# Changing a nanobody against a translation elongation factor-like protein

The target is a translation elongation factor-like protein from Anaerolineaceae: MEGKKVGEVVHYYDRISVAVIDVRGALKIGDTVHFLGHGSDFQQSISSMQIENEPILQANLGDMIALKTIKPVKRGTTLYVITD

The starting binder is a nanobody, numbered sequentially along its chain: QVQLQESGGGLVQAGGSLRLSCAASGSIGRNNIMGWYRQAPGKEREFVAGILRNGKTLYADSVKGRFTISRDNAKNTVYLQMNSLKPEDTAVYYCAVHEIGFSPGPGGDYYEREYWGQGTQVTVSS

Predicted complex (target, then binder):
């Protein structure tokens, strides 16, 4: 399923399964995202996000967010929001 | 340790209303997202609505304008007012709390804790 690019992983905290993402398009709670590249190819729902220790409900171009992933991802992995 | 208890589900005719409540027991950090999710038979669980401690809200498109989420921070309770119910809203509704924390410092530590209720059935008859 091809989706709209919304960001790129710029760091990953392996012990706690958290990705830091440079956001390049709109992303919100409830979206399904596809992590693709650098050995990753999986989908997950977004149920929480934060900027600098503050929870957020949506993110836009230029935000640097953190969110938990269901599988490890590497720096450079691209995120896509999948539409129905 | 946080435990969530949903209430307010039931059977209602299409066009009707229900009000769900979810009380959180125990201590949760101030940086949290409270929300409601639902799962219909044979479907994956989907986001319905979320609310921050400061009152900001987000709704799934399918419920926007019909459902209203609110929270009482003093009681650690989240509510979902569901109006103009449709048979398509039939599902088990789950309360969720996502607690987020970050330890400052070089290579800082980040955590996220998920708490889920057991679910309450909402059935909308035509």
């Amino acid at each position: 399923m091809e989706g709209k690019k919304v960001g790129e992983v710029v760091h990953y905290y392996d012990r706690i399964s958290v990705a830091v993402i440079d956001v390049r398009g709109a992303l919100k709670i409830g979206d399904t995202v596809h992590f693709l590249g650098h050995g990753s190819d999986f989908q997950q729902s977004i149920s929480s996000m934060q900027i600098e220790n503050e929870p957020i409900l949506q993110a836009n171009l230029g935000d640097m967010i953190a969110l938990k992933t269901i599988k490890p991802v590497k720096r450079g992995t691209t995120l896509y929001v999948i539409t129905d | 340790q946080v435990q969530l208890q949903e209430s307010g589900g039931g059977l209602v005719q299409a066009g009707g209303s229900l009000r769900l409540s979810c009380a959180a027991s125990g201590s949760i950090g101030r940086n949290n997202i409270m929300g409601w999710y639902r799962q219909a038979p044979g479907k994956e669980r989907e986001f319905v609505a979320g609310i921050l401690r400061n009152g900001k809200t987000l709704y799934a498109d399918s419920v926007k304008g019909r459902f209203t989420i609110s929270r009482d921070n003093a009681k650690n309770t989240v509510y979902l007012q569901m109006n103009s119910l449709k048979p398509e809203d039939t599902a088990v509704y789950y309360c969720a709390v996502h607690e987020i924390g970050f330890s400052p410092g070089p290579g800082g530590d980040y955590y996220e804790r998920e708490y889920w209720g057991q679910g309450t059935q909402v059935t909308v008859s035509s």

All structures here are computed rather than measured, so every effect on binding is a prediction.

## T57A and D109S

Had the starting binder carried T57A and D109S, would it be predicted to hold the target more firmly? No, less firmly. Binder T57, in CDR2, only grazes target L57, while D109, in CDR3, forms a salt bridge with target R15. Serine lacks the charge for that pairing, a possible cause, but the changes come together and the variant has no reliable pose to inspect. The starting design remains the current lead.

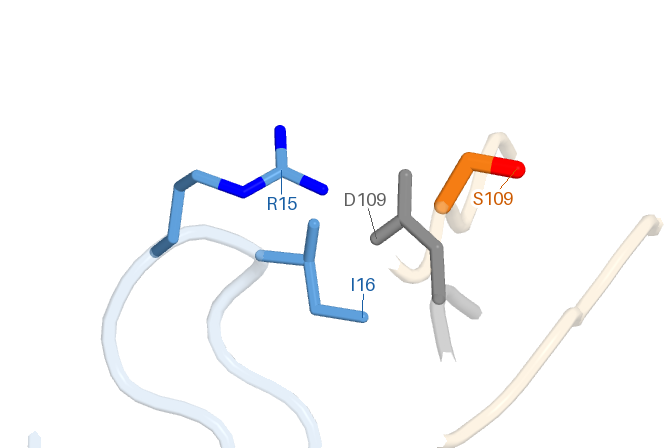
D109S is shown near target R15 and I16, with the old side chain gray, the new one orange and target residues blue. Each close-up shows one of several predicted models, with close polar atoms joined by dashes; the text goes by what most predictions agree on, which may be fewer bonds.

## N31R

Does N31R favour binding or disfavour it? The prediction favours it. In CDR1, N31 hydrogen-bonds to the backbone of target N53 and rests against target P55. Arginine keeps these contacts, lies along target N53 and E54, and adds a salt bridge to E54. Its reach and positive charge probably suit this acidic spot on the loop. This variant becomes the current lead.

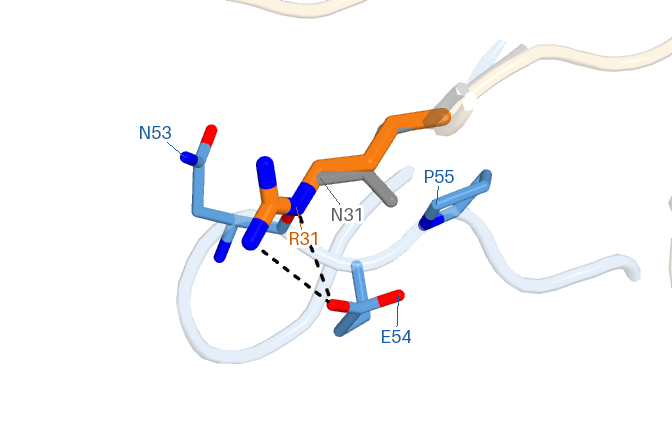
N31R is shown with target N53, E54 and P55.

## N32F, L52F, D109H and E112Y

Do N32F, L52F, D109H and E112Y impair binding? Yes, predicted binding is severely impaired. In the current lead, N32 of CDR1 brushes target P55, and L52 of CDR2 sits against target P55 and L57. In CDR3, D109 pairs with target R15, while E112 hydrogen-bonds to target S48 and touches K68. Bulky rings may crowd these sites, but without a dependable pose no single change can be blamed. All are dropped.

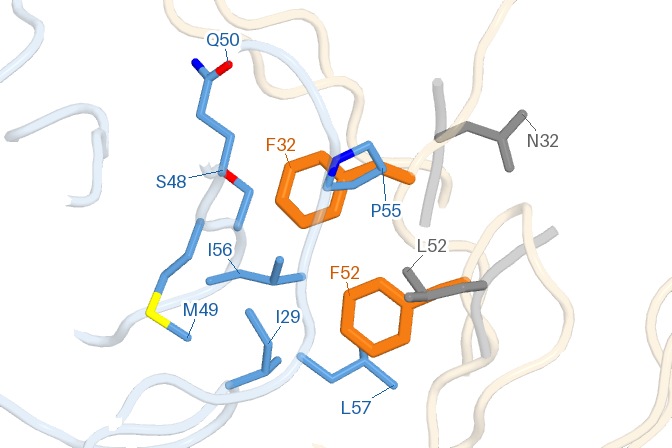
L52F and N32F are laid onto the earlier design's pose, near target I29, S48, P55 and L57.

## F102Q, P106Q, Y110F and E112I

Suppose F102Q, P106Q, Y110F and E112I were present in CDR3. Would the binder be expected to become poorer? No, better. F102 only skims target N53, and Q102 has no lasting contact. Q106 just reaches target R15 and I16, where proline made no consistent contact. F110 keeps the tyrosine's contacts with target I16, V18 and Q50, so the hydroxyl seems dispensable.

I112 gives up the glutamate's hydrogen bond to target S48 and lies against target L67 and K68. Packing against target N53 also passes from binder R31 to I100. Added nonpolar contact may help, though no change is isolated. All four enter the current lead.

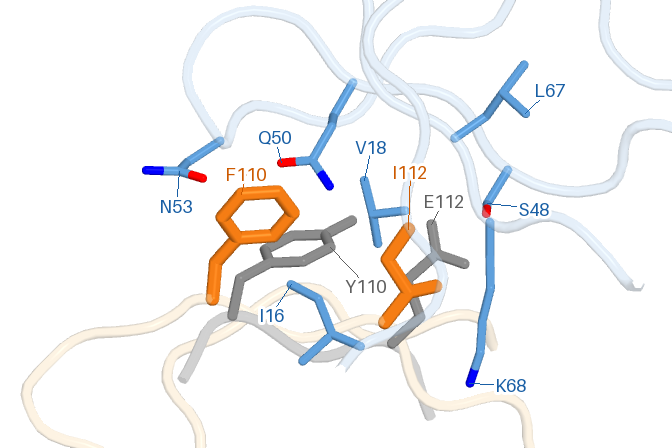
Y110F and E112I are shown with target I16, V18, S48, Q50, L67 and K68.

## H98Y and I100L

Would H98Y with I100L give a better binder than the current lead? No, the prediction is a worse one. In CDR3, H98 sits against target S47 and S48 and hydrogen-bonds to S47; tyrosine keeps the contact but loses the bond. L100 still meets target Q50 and P55, but cedes N53 to binder R31. The salt bridge from D109 to target R15 also disappears. Any of these losses could contribute, and the pair is set aside.

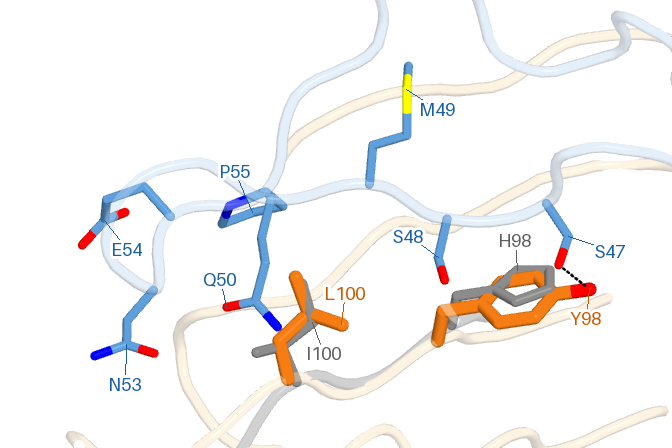
I100L and H98Y are shown with target S47, S48, Q50, N53 and P55.

## H98Y

Had the binder carried H98Y alone, would its modelled hold be firmer? No, less firm. Tyrosine again touches target S47 and S48 without the hydrogen bond, and R31's regained contact with target N53 does not compensate. Histidine's compact ring probably places a bonding nitrogen where tyrosine cannot put its hydroxyl. H98 stays.

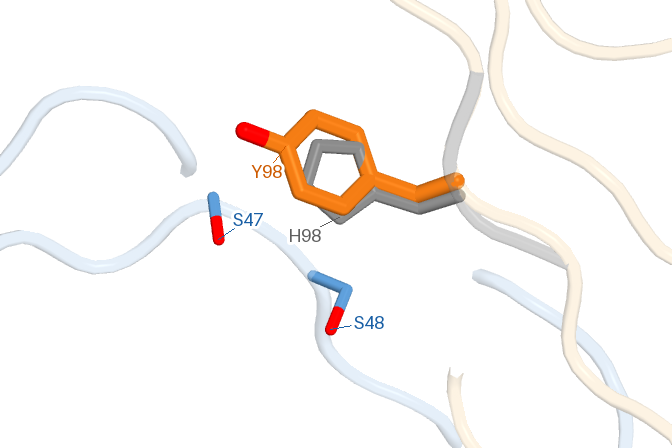
H98Y is shown beside target S47 and S48.

## L52Y, L58Y, Q106Y and E114Q

Do L52Y, L58Y, Q106Y and E114Q favour binding or disfavour it? They strongly disfavour it in the prediction. The CDR2 leucines cover a largely nonpolar patch: L52 meets target P55 and L57, and L58 meets target K28, I29, L57 and Q58. In CDR3, Q106 only brushes target R15 and I16, as E114 does target S47. No trustworthy pose emerges. The leucine replacements are the likelier culprits, but that is an inference. Nothing is kept.

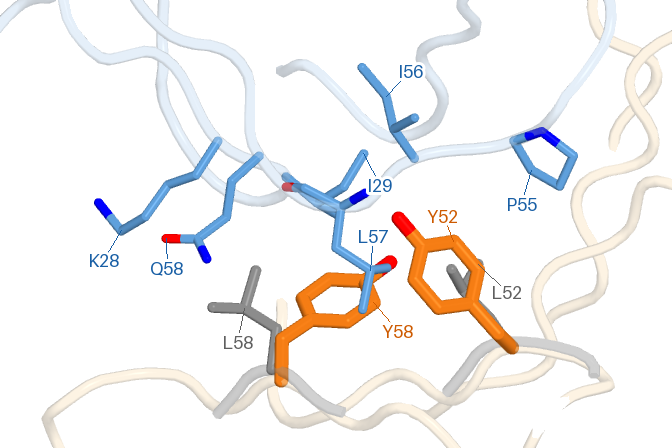
L58Y and L52Y are laid onto the earlier design's pose, near target K28, I29, P55, L57 and Q58.

## I100V

Does I100V impair binding? No, predicted binding is left about as it was. The shorter valine keeps target Q50 and P55 but no longer reaches N53. Meanwhile, binder Y111 gains a backbone hydrogen bond to target Q50, and F110 loses touch with target I16. These shifts may roughly cancel. The current lead keeps I100.

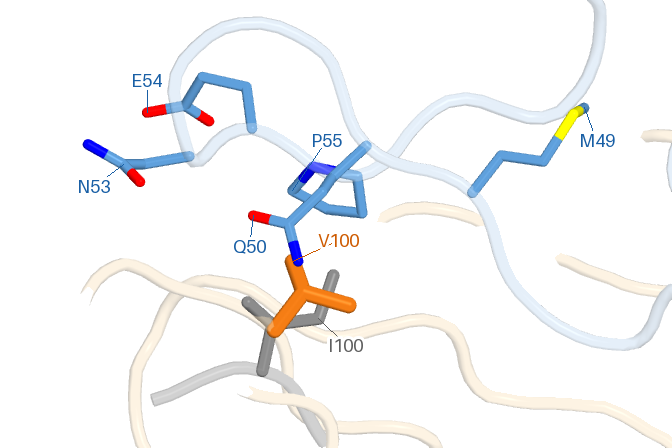
I100V is shown with target Q50, N53 and P55.

## R31S and L58A

Suppose R31S and L58A were present. Would the modelled binder become poorer? Yes, much poorer. Serine loses R31's hydrogen bond to target N53 and salt bridge to E54, and only skims that loop. Alanine keeps target L57 but loses K28, I29 and Q58. New contacts, from binder Y37 to target S47 and from binder Q102 to target N53, do not make up for this. Both side chains are probably too short, though their shares of the loss are unknown. Neither is kept.

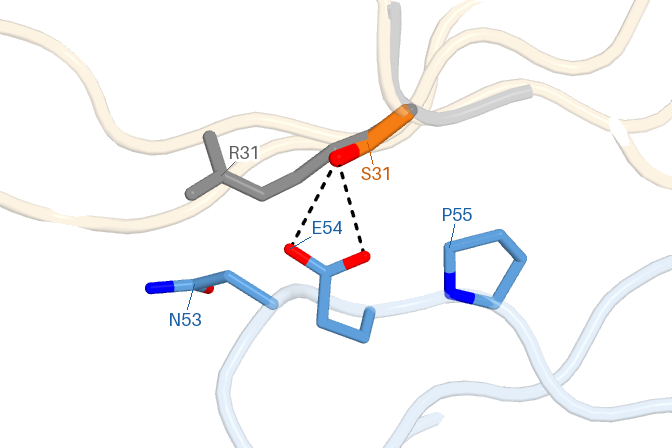
R31S is shown with target N53, E54 and P55.

## L52F

Would L52F alone give a better binder? No, a far worse one is predicted. Leucine fits against target P55 and L57, whereas the variant adopts a different pose, with phenylalanine on target V10 and H11. The original site apparently lacks room for a ring, even a nonpolar one. L52 stays.

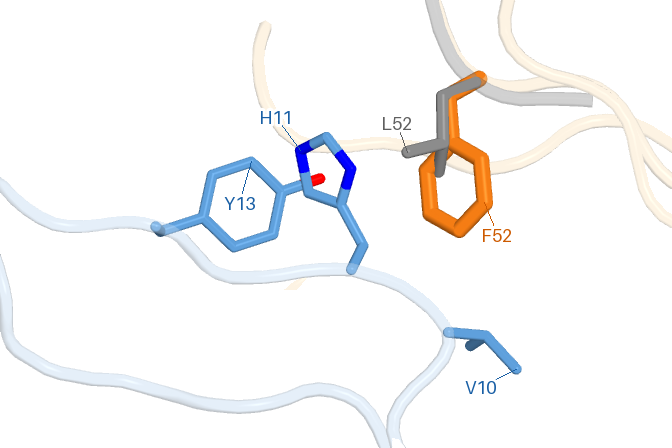
L52F is shown near target V10, H11 and Y13, with the old binder laid onto the new pose.

## I33S

Had the binder carried I33S, would it be expected to grip more firmly? No, less firmly. I33, in CDR1, lies against target S48 and P55. Serine scarcely reaches P55, and binder R31 loses its contact with that proline too. A small polar group probably cannot replace isoleucine's hydrocarbon surface against the proline ring. I33 stays.

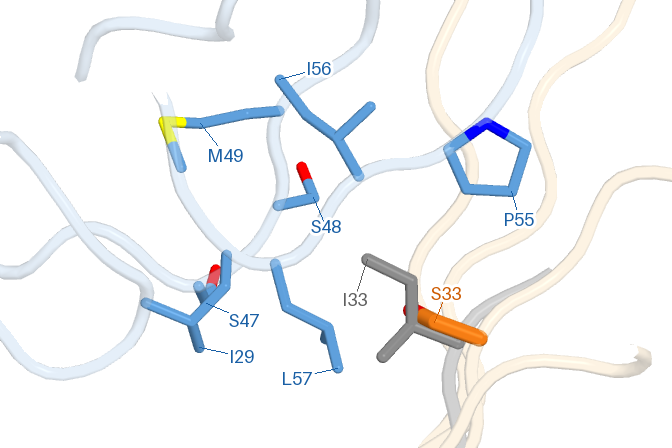
I33S is shown with target S48, P55 and their neighbours.

## L58Y

Does L58Y alone favour binding or disfavour it? The prediction disfavours it heavily. Leucine's contacts with target K28, I29, L57 and Q58 vanish, and the binder settles in another pose with tyrosine against target V10. As at position 52, an aromatic ring seems a poor fit for a site that suits leucine. L58 stays.

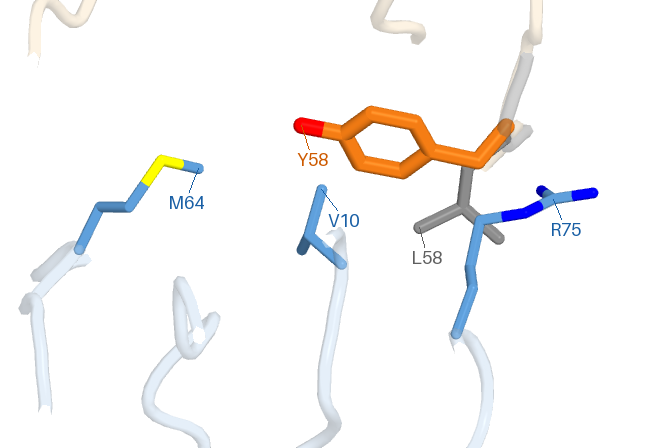
L58Y is shown near target V10, M64 and R75, with the old binder laid onto the new pose.

## I100L and D109Y

Do I100L and D109Y impair binding? No, they improve predicted binding. L100 keeps target Q50 and N53 and exchanges P55 for E54. Y109 gives up the salt bridge to target R15 and instead lies against target Y13, V20 and A66, a mostly nonpolar strand surface well suited to a ring.

Elsewhere, binder I33 reaches target L57, Q106 reaches target Y13, and the G108 backbone hydrogen-bonds to target N53, while F110 loses target I16. The new packing plausibly outweighs the lost charge pair, but this comparison credits only the two changes together. Both join the current lead.

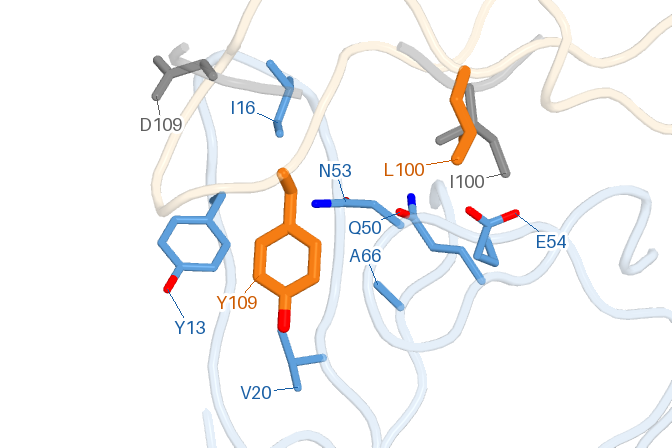
I100L and D109Y are shown with target Y13, V20, Q50, N53, E54 and A66.

## L52R, G105E, G108R and Y111L

Suppose L52R, G105E, G108R and Y111L were present. Would the binder be predicted to become poorer? Yes, far poorer. L52R brings a charge to target P55 and L57. In CDR3, G105 grazes target I16, Y111 rests against it, and G108 bonds through its backbone to target N53. Replacing the glycines may also crowd or reshape the loop, but with no credible pose the causes cannot be separated. All are discarded.

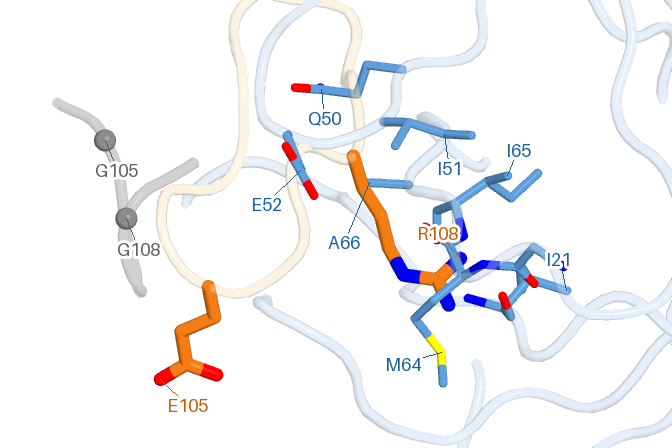
G108R and G105E are laid onto the earlier design's pose, near target Q50, E52, D63 and A66.

## R31K

Would R31K give a better binder? No, a roughly equivalent one is predicted. In the current lead, R31 lies against target E54 and P55, though its earlier polar bonds are no longer seen. Lysine keeps those contacts and restores the salt bridge to E54 and the hydrogen bond to the target's N53 backbone. Why this brings no clear gain is not evident from the contacts, but either long, positive side chain seems to serve. R31 stays.

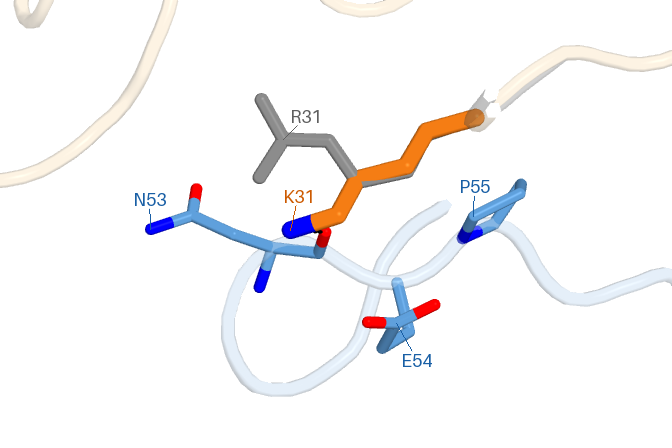
R31K is shown with target N53, E54 and P55.

## R31Q and G107F

Had the binder carried R31Q and G107F, would its computed hold be firmer? No, less firm. Glutamine touches target P55 and hydrogen-bonds to E54, but has no charge. In CDR3, F107 only brushes target Y13, as glycine did. Binder L100 gains target P55, while I33 loses target L57 and Q106 loses target Y13. Either the missing charge or a disturbed loop could be responsible. Neither change is kept.

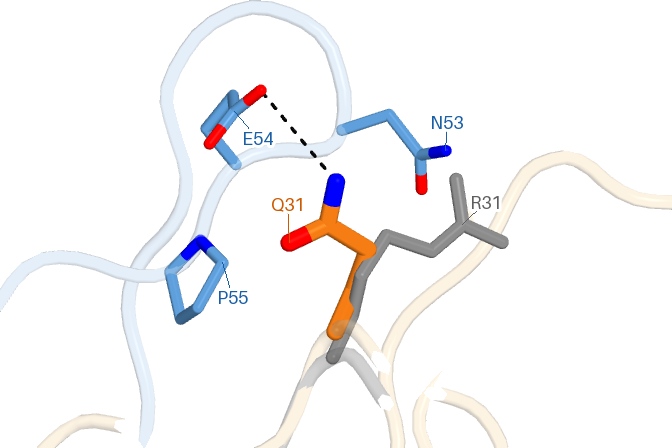
R31Q is shown with target N53, E54 and P55.

## Y109S

Does Y109S favour binding or disfavour it? The prediction disfavours it. Serine has no lasting contact with the target, leaving the tyrosine's site on Y13, V20 and A66. Binder I33 loses target L57, and L100 slips from target N53 and E54 to P55, while R31 regains target N53 and F110 regains target I16. This isolated change suggests that the ring itself contributes. Y109 stays.

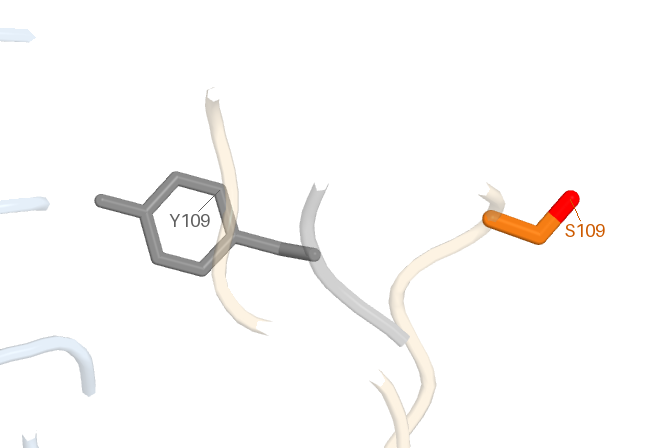
Y109S is shown with the old binder laid onto the new pose and no target residue close enough to draw.

## What this target wants from a binder

The best design overall carries N31R, I100L, F102Q, P106Q, D109Y, Y110F and E112I. It is predicted to bind far better than the start, with a confidently modelled interface.

Its sequence is: QVQLQESGGGLVQAGGSLRLSCAASGSIGRRNIMGWYRQAPGKEREFVAGILRNGKTLYADSVKGRFTISRDNAKNTVYLQMNSLKPEDTAVYYCAVHELGQSPGQGGYFYIREYWGQGTQVTVSS

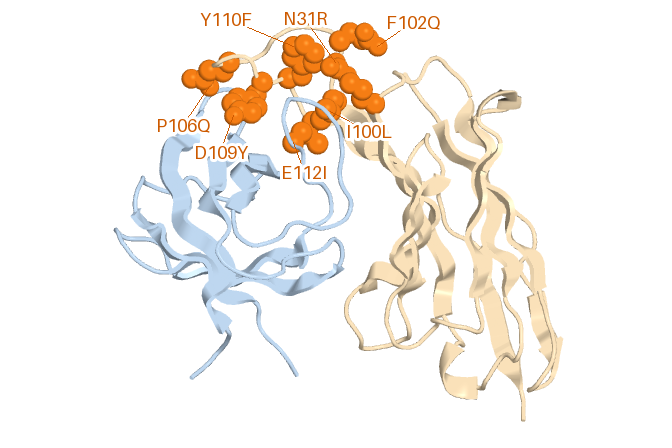
The whole final complex shows the target in pale blue, the binder in pale orange and the side chains that differ from the start as orange spheres.

The predictions favour aliphatic side chains over target P55, L57 and I29, supplied by binder I33, L52 and L58, with framework F47 alongside on target I29 and G30. They favour arginine or lysine at binder position 31, beside target E54, and histidine at 98 to hydrogen-bond with target S47.

In CDR3, they favour tyrosine at 109 against target Y13, V20 and A66. Position 100, beside target Q50, appears to accept several branched aliphatic side chains. In the final model, binder Q106 hydrogen-bonds to the target loop at D14 and R15, G108 bonds to target N53, Y111 covers target I16 and I112 meets target K68, though none of these is tested alone.

The predictions argue most strongly against aromatic rings at binder positions 52 and 58, and also against serine at 33 or 109 and tyrosine at 98. Shortening 31 and 58 together, or putting charged residues in place of L52 and the CDR3 glycines, looks risky too, though that evidence comes only from combined changes.